# A nanobody on the helix and strands of a DUF503 protein

The surface covered by this nanobody has two parts: one face of a helix, rich in acidic side chains, and the neighboring strands, which mix hydrophobic and charged residues. The target is a DUF503 domain-containing protein from Desulfuromonadales, and the sequence may represent just one domain of it.

Target sequence: MVVGVLRLDIRLYDTQSLKQKRSQVNKITARLRSRYPVSVAEVGCQDLLQRAVIGLSMTAGSESQLESVFHKVESEIESCGFAELLDTDVEFLHYGEDFS

Starting nanobody: QVQLQESGGGTVQPGGSLKLSCSAAPEIFNRNSAGGWFRQAPGQEREFVAGIRLLFGTTYYADSVKGRFTISRDNAMNAVYLQMNSVKAEDTAVYYCAALRRRGSLRIAEDYGYWGQGTQVTVSS

Computed backbone of the complex, before any changes:
């Protein structure tokens, strides 16, 4: 069992209030949650209008399976039209390879 | 001392193909960085063509080249490639390879910390 943890550092365009930012971030997280088998939330830069940090996790059988989803997650950020990806960090956590 | 090295430019007929290569030291093209291609025609501003984030190989394209150009990487060779297919006269430009030093927008030239010298691509009949 492998758990992937992904940290996405994102720029948001043309946000003028924290209410507007929260709406845009919710659109991103809802889109990711609807399309991929992931847990996702805003985890950083909550007080900044034009920045957000999104945390995401997924469980799979291998790192390769996780990476195939995570590259699509990266692509989804820019397809929103109001956000762009600035940085990505990943960690893979391996558990119980002897489960039978 | 050259930090990014471009090759593969030249003259090609409309509808033809050309492959550009960019190699760099491992500290420039590492897992946490990104490679990009920009181009500049005479009298024009430098424009984004394609980019690739090296962590997962995620690719990005300008609308003008989407479906015709393909960016790729070779992690073992520390190289990024631009396959140019179905080329048009408007693709004539000096093509620059670039690398993000850390985080930044792949589409914004000012966010790139490393640049090649450029290679000429000419589309003519």
């Amino acid at each position: 069992m492998v758990v992937g943890v992904l940290r996405l550092d994102i720029r948001l365009y043309d946000t003028q209030s924290l209410k507007q930012k929260r709406s845009q971030v919710n659109k991103i997280t809802a889109r990711l949650r609807s399309r991929y088998p992931v847990s996702v939330a805003e985890v950083g830069c909550q007080d900044l209008l034009q920045r957000a940090v999104i945390g995401l996790s997924m469980t799979a059988g291998s790192e390769s399976q996780l990476e195939s989803v995570f590259h699509k997650v990266e692509s989804e950020i820019e397809s929103c039209g109001f956000a762009e990806l600035l940085d990505t960090d990943v960690e893979f956590l391996h558990y119980g390879e002897d489960f039978s | 001392q050259v930090q990014l090295q471009e090759s593969g430019g030249g003259t090609v007929q409309p509808g033809g193909s050309l492959k550009l290569s960019c190699s760099a030291a491992p500290e420039i093209f590492n897992r946490n960085s990104a490679g990009g291609w920009f181009r500049q025609a005479p009298g024009q501003e430098r424009e984004f063509v394609a980019g690739i984030r090296l962590l997962f190989g995620t690719t990005y394209y300008a609308d003008s080249v989407k479906g015709r150009f393909t960016i790729s990487r070779d992690n073992a060779m520390n190289a990024v490639y631009l396959q140019m297919n179905s080329v048009k006269a408007e693709d004539t430009a000096v093509y620059y390879c670039a690398a993000l030093r850390r985080r930044g927008s792949l589409r914004i030239a000012e966010d790139y910390g490393y640049w090649g010298q450029g290679t000429q691509v000419t589309v003519s009949s």

Numbering is sequential along each chain, with no antibody scheme applied. All structures here are modeled, and every effect on binding is an estimate that no experiment has tested.

At the start, the binder's CDR2 loop spans the helix and strands, while CDR3 lies mainly along the strands. Two salt bridges reach the helix, from binder R31 to target E67 and from binder R107 to target E78. Every change is made in the binder, and each mutant is compared with the baseline, the best design up to that point.

## Around target L85 and R11

The first mutant carries R53->K in CDR2. The original arginine hydrogen-bonds to the backbone of target L85 and packs against that residue. The mutant's predicted affinity is far lower than the baseline's. The model finds no reliable placement for it. Lysine keeps the positive charge, so the reach and hydrogen-bonding geometry of arginine's guanidinium group probably matter.

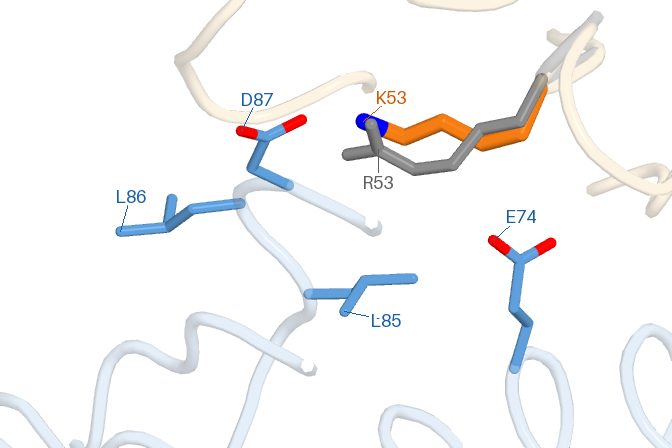
R53->K overlaid on the baseline pose near target E74, L85, L86 and D87, with the old side chain gray, the new one orange and target residues blue. Here and below, any dashes link polar atoms that lie close in one sampled model; the discussion ignores those that don't recur across predictions.

D111->N removes a negative charge from CDR3, where the aspartate only grazes target R11. The predicted consequence is that binding worsens sharply. No convincing complex emerges. So faint a contact hardly explains this, though the charge might attract R11 or help shape the binder's arginine-rich loop.

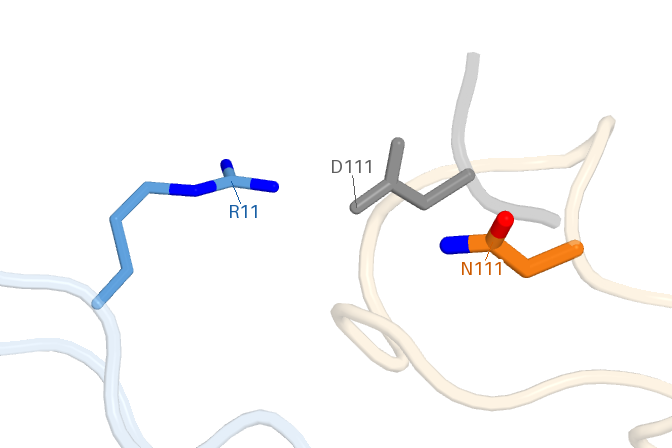
D111->N beside target R11.

R53->A cuts the arginine that bonds to the target's L85 backbone down to a methyl group. Our model estimates that this greatly diminishes binding. The mutant has no dependable pose, plausibly because alanine can neither make that side-chain hydrogen bond nor fill the space. The starting design remains the baseline.

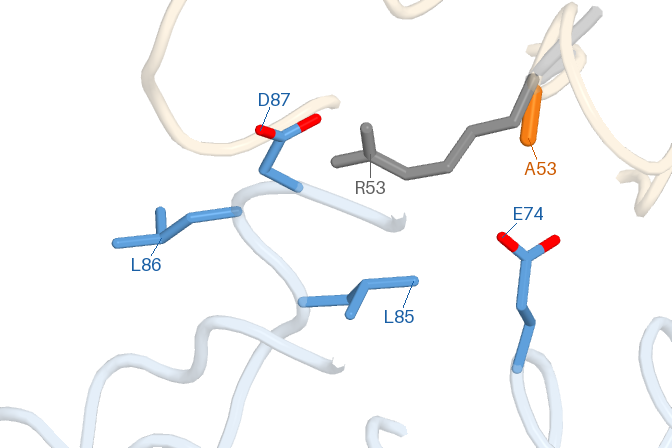
R53->A overlaid on the baseline pose near target E74, L85, L86 and D87.

## The helix face and the adjoining strands

The next mutant combines N32->K in CDR1 with Y60->W in CDR2. N32 has no persistent contact with the target, while Y60 rests against target E78. With both introduced, the predicted verdict is improvement, and both are carried into the new baseline. K32 shows no persistent contact here either, but W60 touches target L85 as well as E78. The larger ring may bridge helix and strand, although this mutant alone cannot separate the two changes.

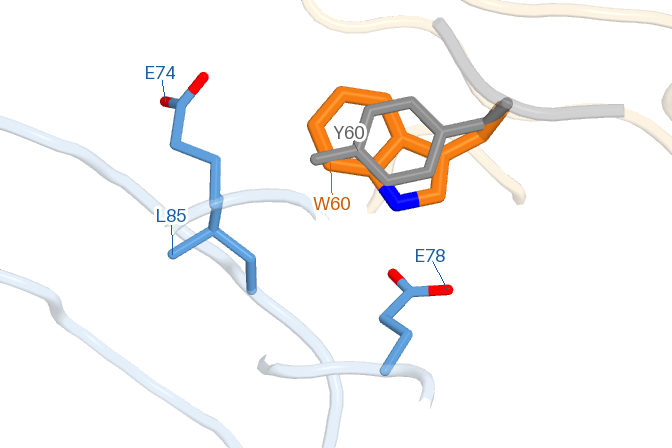
Y60->W with target E74, E78 and L85.

F56->Y in CDR2 comes paired with R102->G in CDR3. F56 nestles among target L6, E67, F70, H71, E74 and V90, whereas R102 makes no lasting contact. Affinity is predicted to fall far below that of the baseline. The binding orientation becomes uncertain. The added hydroxyl may fit poorly in a snug, partly hydrophobic pocket, or glycine may loosen CDR3, and either could be responsible.

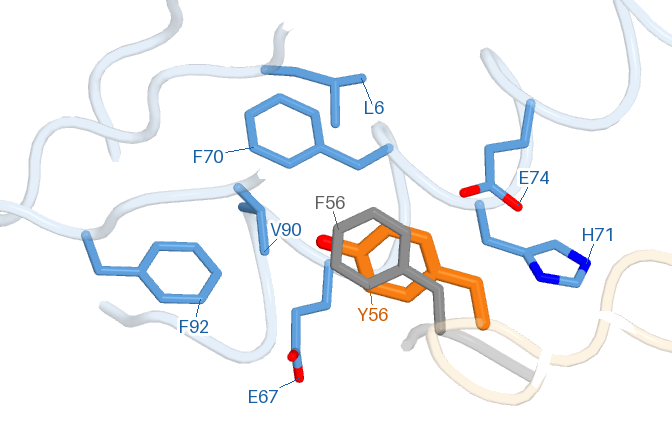
F56->Y among target L6, E67, F70, H71, E74, V90 and F92.

R103->E reverses a charge in CDR3. The arginine forms a salt bridge with target D9 and packs on L86 and D87, though it also lies near the target's positive R51. For this change, the computed result is that binding worsens. The glutamate still touches D87 but loses the bridge and puts negative charge near both D9 and D87. The two acids apparently count for more here than the neighboring R51.

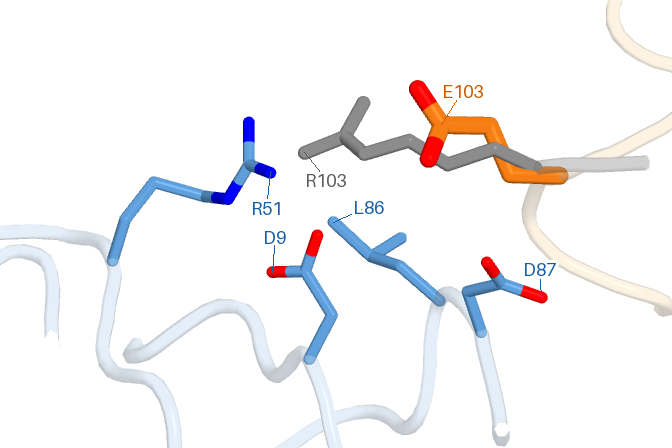
R103->E with target D9, R51, L86 and D87.

W60->Y restores the tyrosine while keeping K32. The tryptophan it replaces lies against target E78 and L85. The model estimates that this weakens binding, so W60 stays. Tyrosine keeps the E78 contact but no longer reaches L85. This isolates a benefit from tryptophan, probably through its broader packing surface, and leaves the contribution of K32 unresolved.

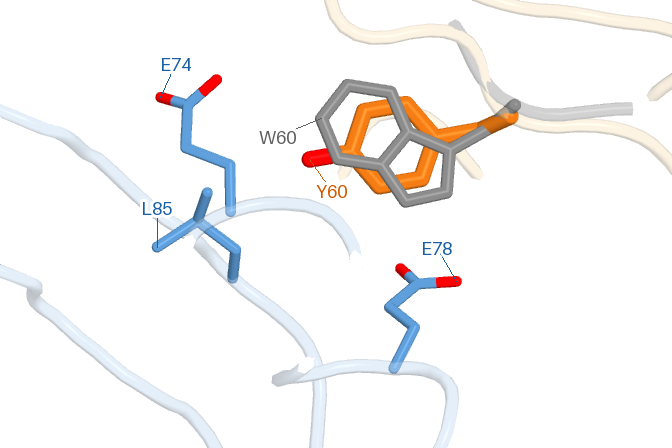
W60->Y with target E74, E78 and L85.

R53->Y and G104->V arrive together. In this baseline, R53 hydrogen-bonds to the backbone of target L85 and L86, and G104 makes a backbone-to-backbone hydrogen bond with L86. If both changes are made, the forecast is severe impairment. The model cannot settle on a docking position. Given the earlier mutants, losing R53 could be enough. Valine might also crowd the backbone pairing, but its effect is not isolated.

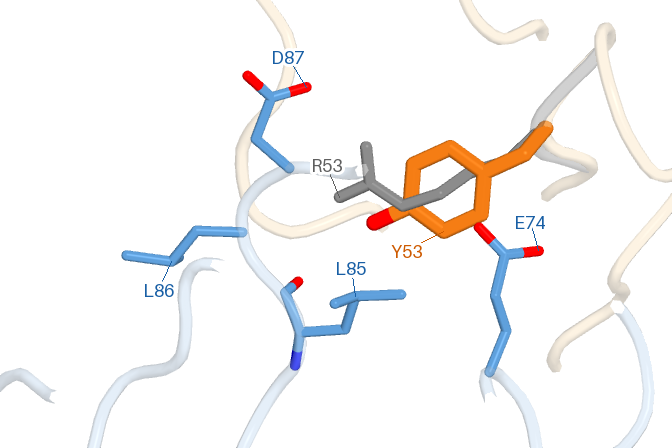
R53->Y overlaid on the baseline pose near target E74, L85, L86 and D87.

F56->L puts a smaller, nonaromatic side chain in place of the ring surrounded by target L6, E67, F70, H71, E74 and V90. The mutant's modeled affinity is much lower than the baseline's. Of those neighbors, leucine keeps only E67 and F70. Elsewhere, binder R31 loses its bridge to target E67, R53 its bond to the L86 backbone, and L55 its contact with T88. New links from binder R53 to target E78 and from W60 to S79 do not compensate. An underfilled pocket seems to let the whole interface shift.

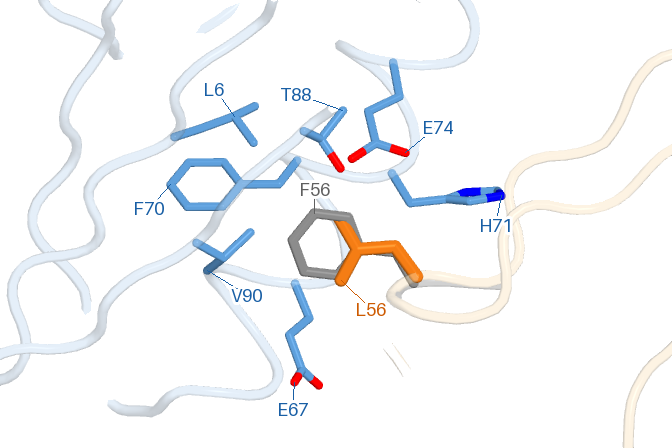
F56->L among target L6, E67, F70, H71, E74, T88 and V90.

R53->I substitutes a branched hydrocarbon for the arginine bonded to the target backbone at L85 and L86. The expected consequence is much poorer binding. No trustworthy pose results. Although these target residues are leucines, the binder uses their polar backbone, to which an isoleucine side chain cannot hydrogen-bond.

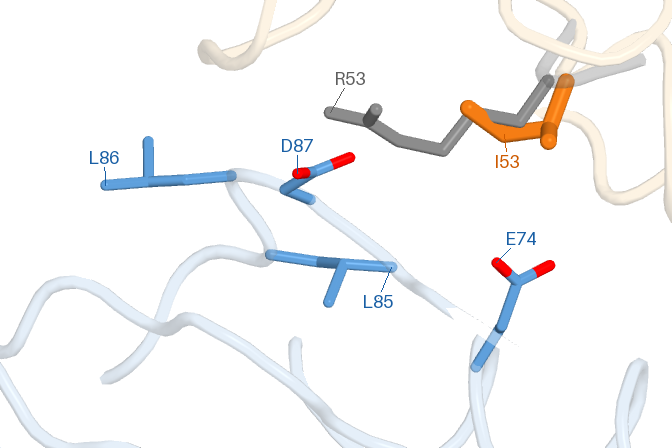
R53->I overlaid on the baseline pose near target E74, L85, L86 and D87.

## The CDR2 and CDR3 contacts and their flanks

R102->K exchanges one positive side chain for another at a CDR3 position with no lasting target contact. Our model estimates that the change boosts binding, and this mutant becomes the baseline, carrying K32, W60 and K102. The lysine makes no lasting contact either, so the contacts do not explain the gain. An indirect effect on the loop is possible.

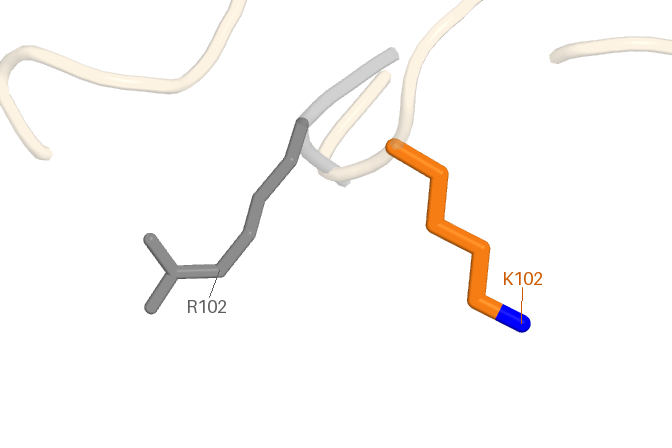
R102->K, with no target residue close enough to be drawn.

L55->F enlarges a CDR2 side chain that sits on target T88 and V90. If it is introduced, binding is predicted to suffer badly. The ring keeps V90 but trades T88 for target F92. Binder F56 gains a backbone hydrogen bond to target H71, and binder R103 stops packing on R51. The ring may be too bulky for the spot leucine occupies, and the added contacts do not rescue it.

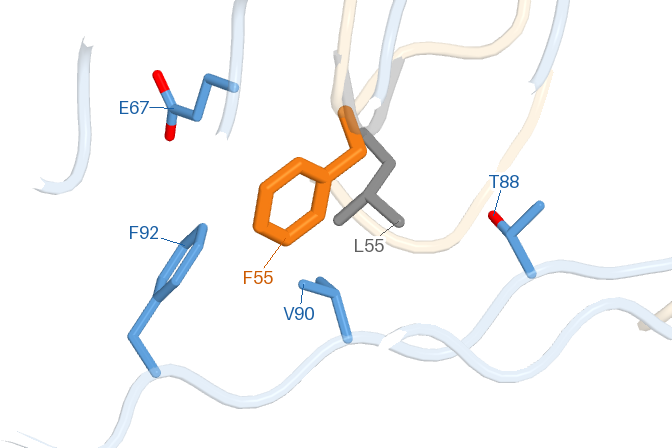
L55->F with target E67, T88, V90 and F92.

G57->N adds a side chain to a CDR2 glycine that just brushes target H71. Predicted affinity is about the same as that of the baseline, which is kept. The asparagine finds no consistent partner, suggesting that it is tolerated but adds little. Binder R103 again loses its packing on target R51, so that loss alone is unlikely to explain the L55->F result.

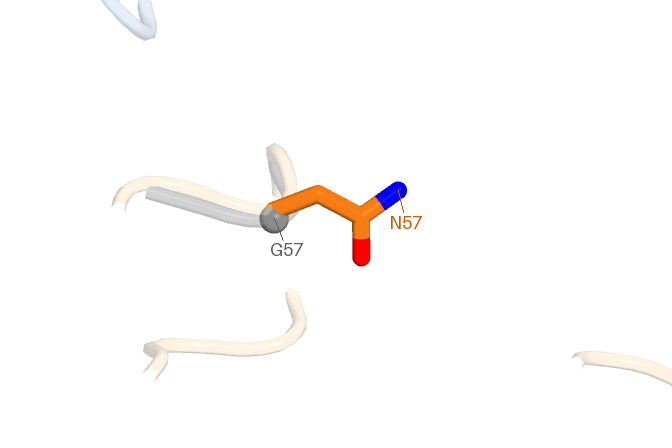
G57->N, with no target residue close enough to be drawn.

T58->H in CDR2 is combined with L106->R in CDR3. T58 fits against target H71, E74 and S75 and hydrogen-bonds to E74, while L106 only skims target E84. The computed outcome for this pair is that binding worsens markedly. The complex has no well-defined arrangement. Histidine may be too large for the threonine's place against the helix, but the new arginine could also contribute.

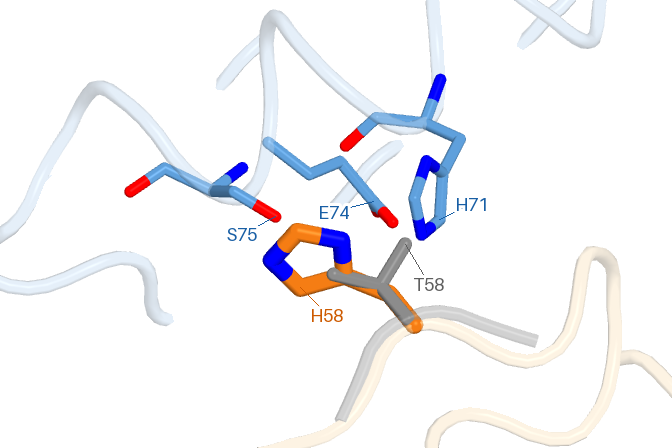
T58->H overlaid on the baseline pose near target H71, E74 and S75.

S105->T adds a methyl group to the CDR3 serine that hydrogen-bonds to target E84. The model estimates a large drop in binding. Threonine keeps the bond and also packs on E84, but other contacts move. Binder R53 loses its bond to the target's L86 backbone, instead bridging to E78 and packing on L85. Binder W60 leaves target L85 for S79, and R103 loses its packing on D9. The branch may nudge the binder out of register with the strand, partly echoing the shift seen with F56->L.

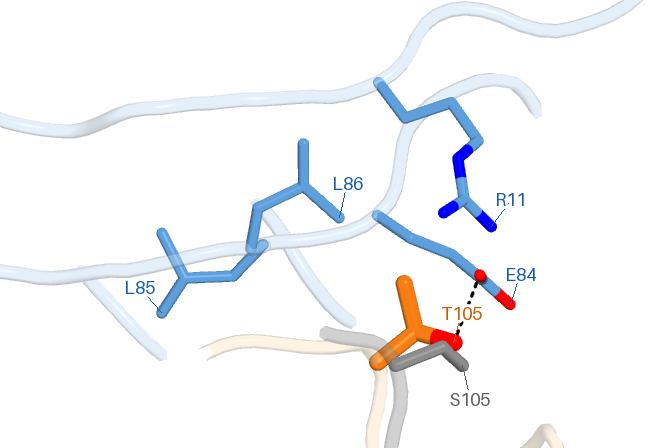
S105->T with target R11, E84, L85 and L86.

T58->K places a long, positive side chain where threonine touches target H71, E74 and S75 and bonds to E74. With this change, the predicted verdict is heavy impairment. The model offers no credible bound position, despite the chance to pair lysine with E74. As may be true for histidine, the site seems too tight for a larger residue.

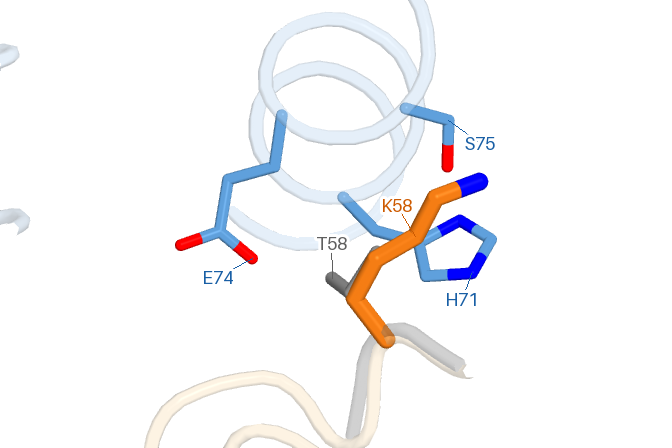
T58->K overlaid on the baseline pose near target H71, E74 and S75.

R53->L replaces the arginine that bonds to the target's L85 and L86 backbone and packs on L86. The mutant's affinity is computed to be far below the baseline's. Its placement is again unresolved. Leucine offers packing without side-chain hydrogen bonds, and all the substitutions at this position are consistent with a need for the guanidinium group.

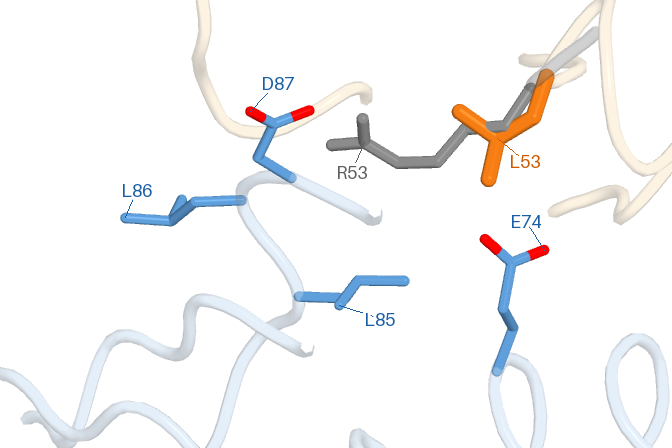
R53->L overlaid on the baseline pose near target E74, L85, L86 and D87.

## The whole interface

The best design carries N32->K, Y60->W and R102->K. It is predicted to bind far better than the starting nanobody, with moderate confidence in the modeled interface. In this complex, binder K32 forms a salt bridge with target D89, a contact not evident when the change first appeared.

Final nanobody: QVQLQESGGGTVQPGGSLKLSCSAAPEIFNRKSAGGWFRQAPGQEREFVAGIRLLFGTTWYADSVKGRFTISRDNAMNAVYLQMNSVKAEDTAVYYCAALRKRGSLRIAEDYGYWGQGTQVTVSS

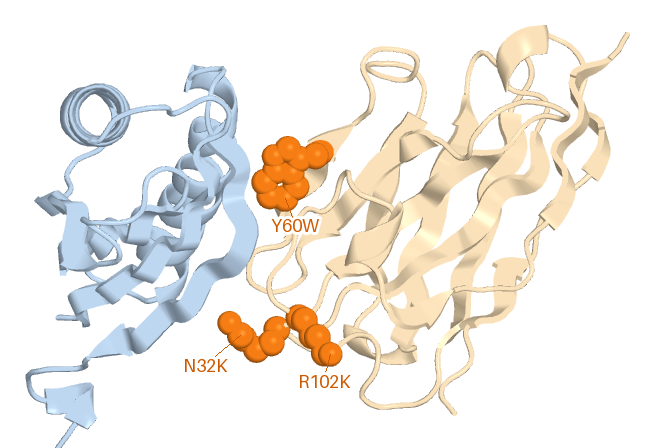
The whole final complex, with the target pale blue, the binder pale orange and the side chains that differ from the start as orange spheres.

The predictions favor a binder that fits closely between helix and strands. Phenylalanine at binder position 56 fills the pocket around target L6, F70, H71 and V90. Beside it, leucine at 55 suits target T88 and V90, and a small, hydrogen-bonding threonine at 58 suits the helix at E74. Tryptophan at 60 is preferred to tyrosine, probably because it spans target E78 and L85.

Along the target's E84 to L86 strand, the models favor precise hydrogen bonding: arginine at binder position 53, the backbone of G104, and an unbranched serine at 105. Positive charge at 103 suits target D9 and D87. Binder R31, K32 and R107 also pair with target acids, though their individual value is untested. Aspartate at 111 and lysine at 102 are favored for reasons the contacts leave unclear.

The predictions argue against replacing R53, shrinking F56, adding bulk at 55, 58 or 105, making 103 acidic, or neutralizing D111. Even a change that preserves charge or a local hydrogen bond can carry a large predicted cost, so each needs judging by its effect on the whole interface.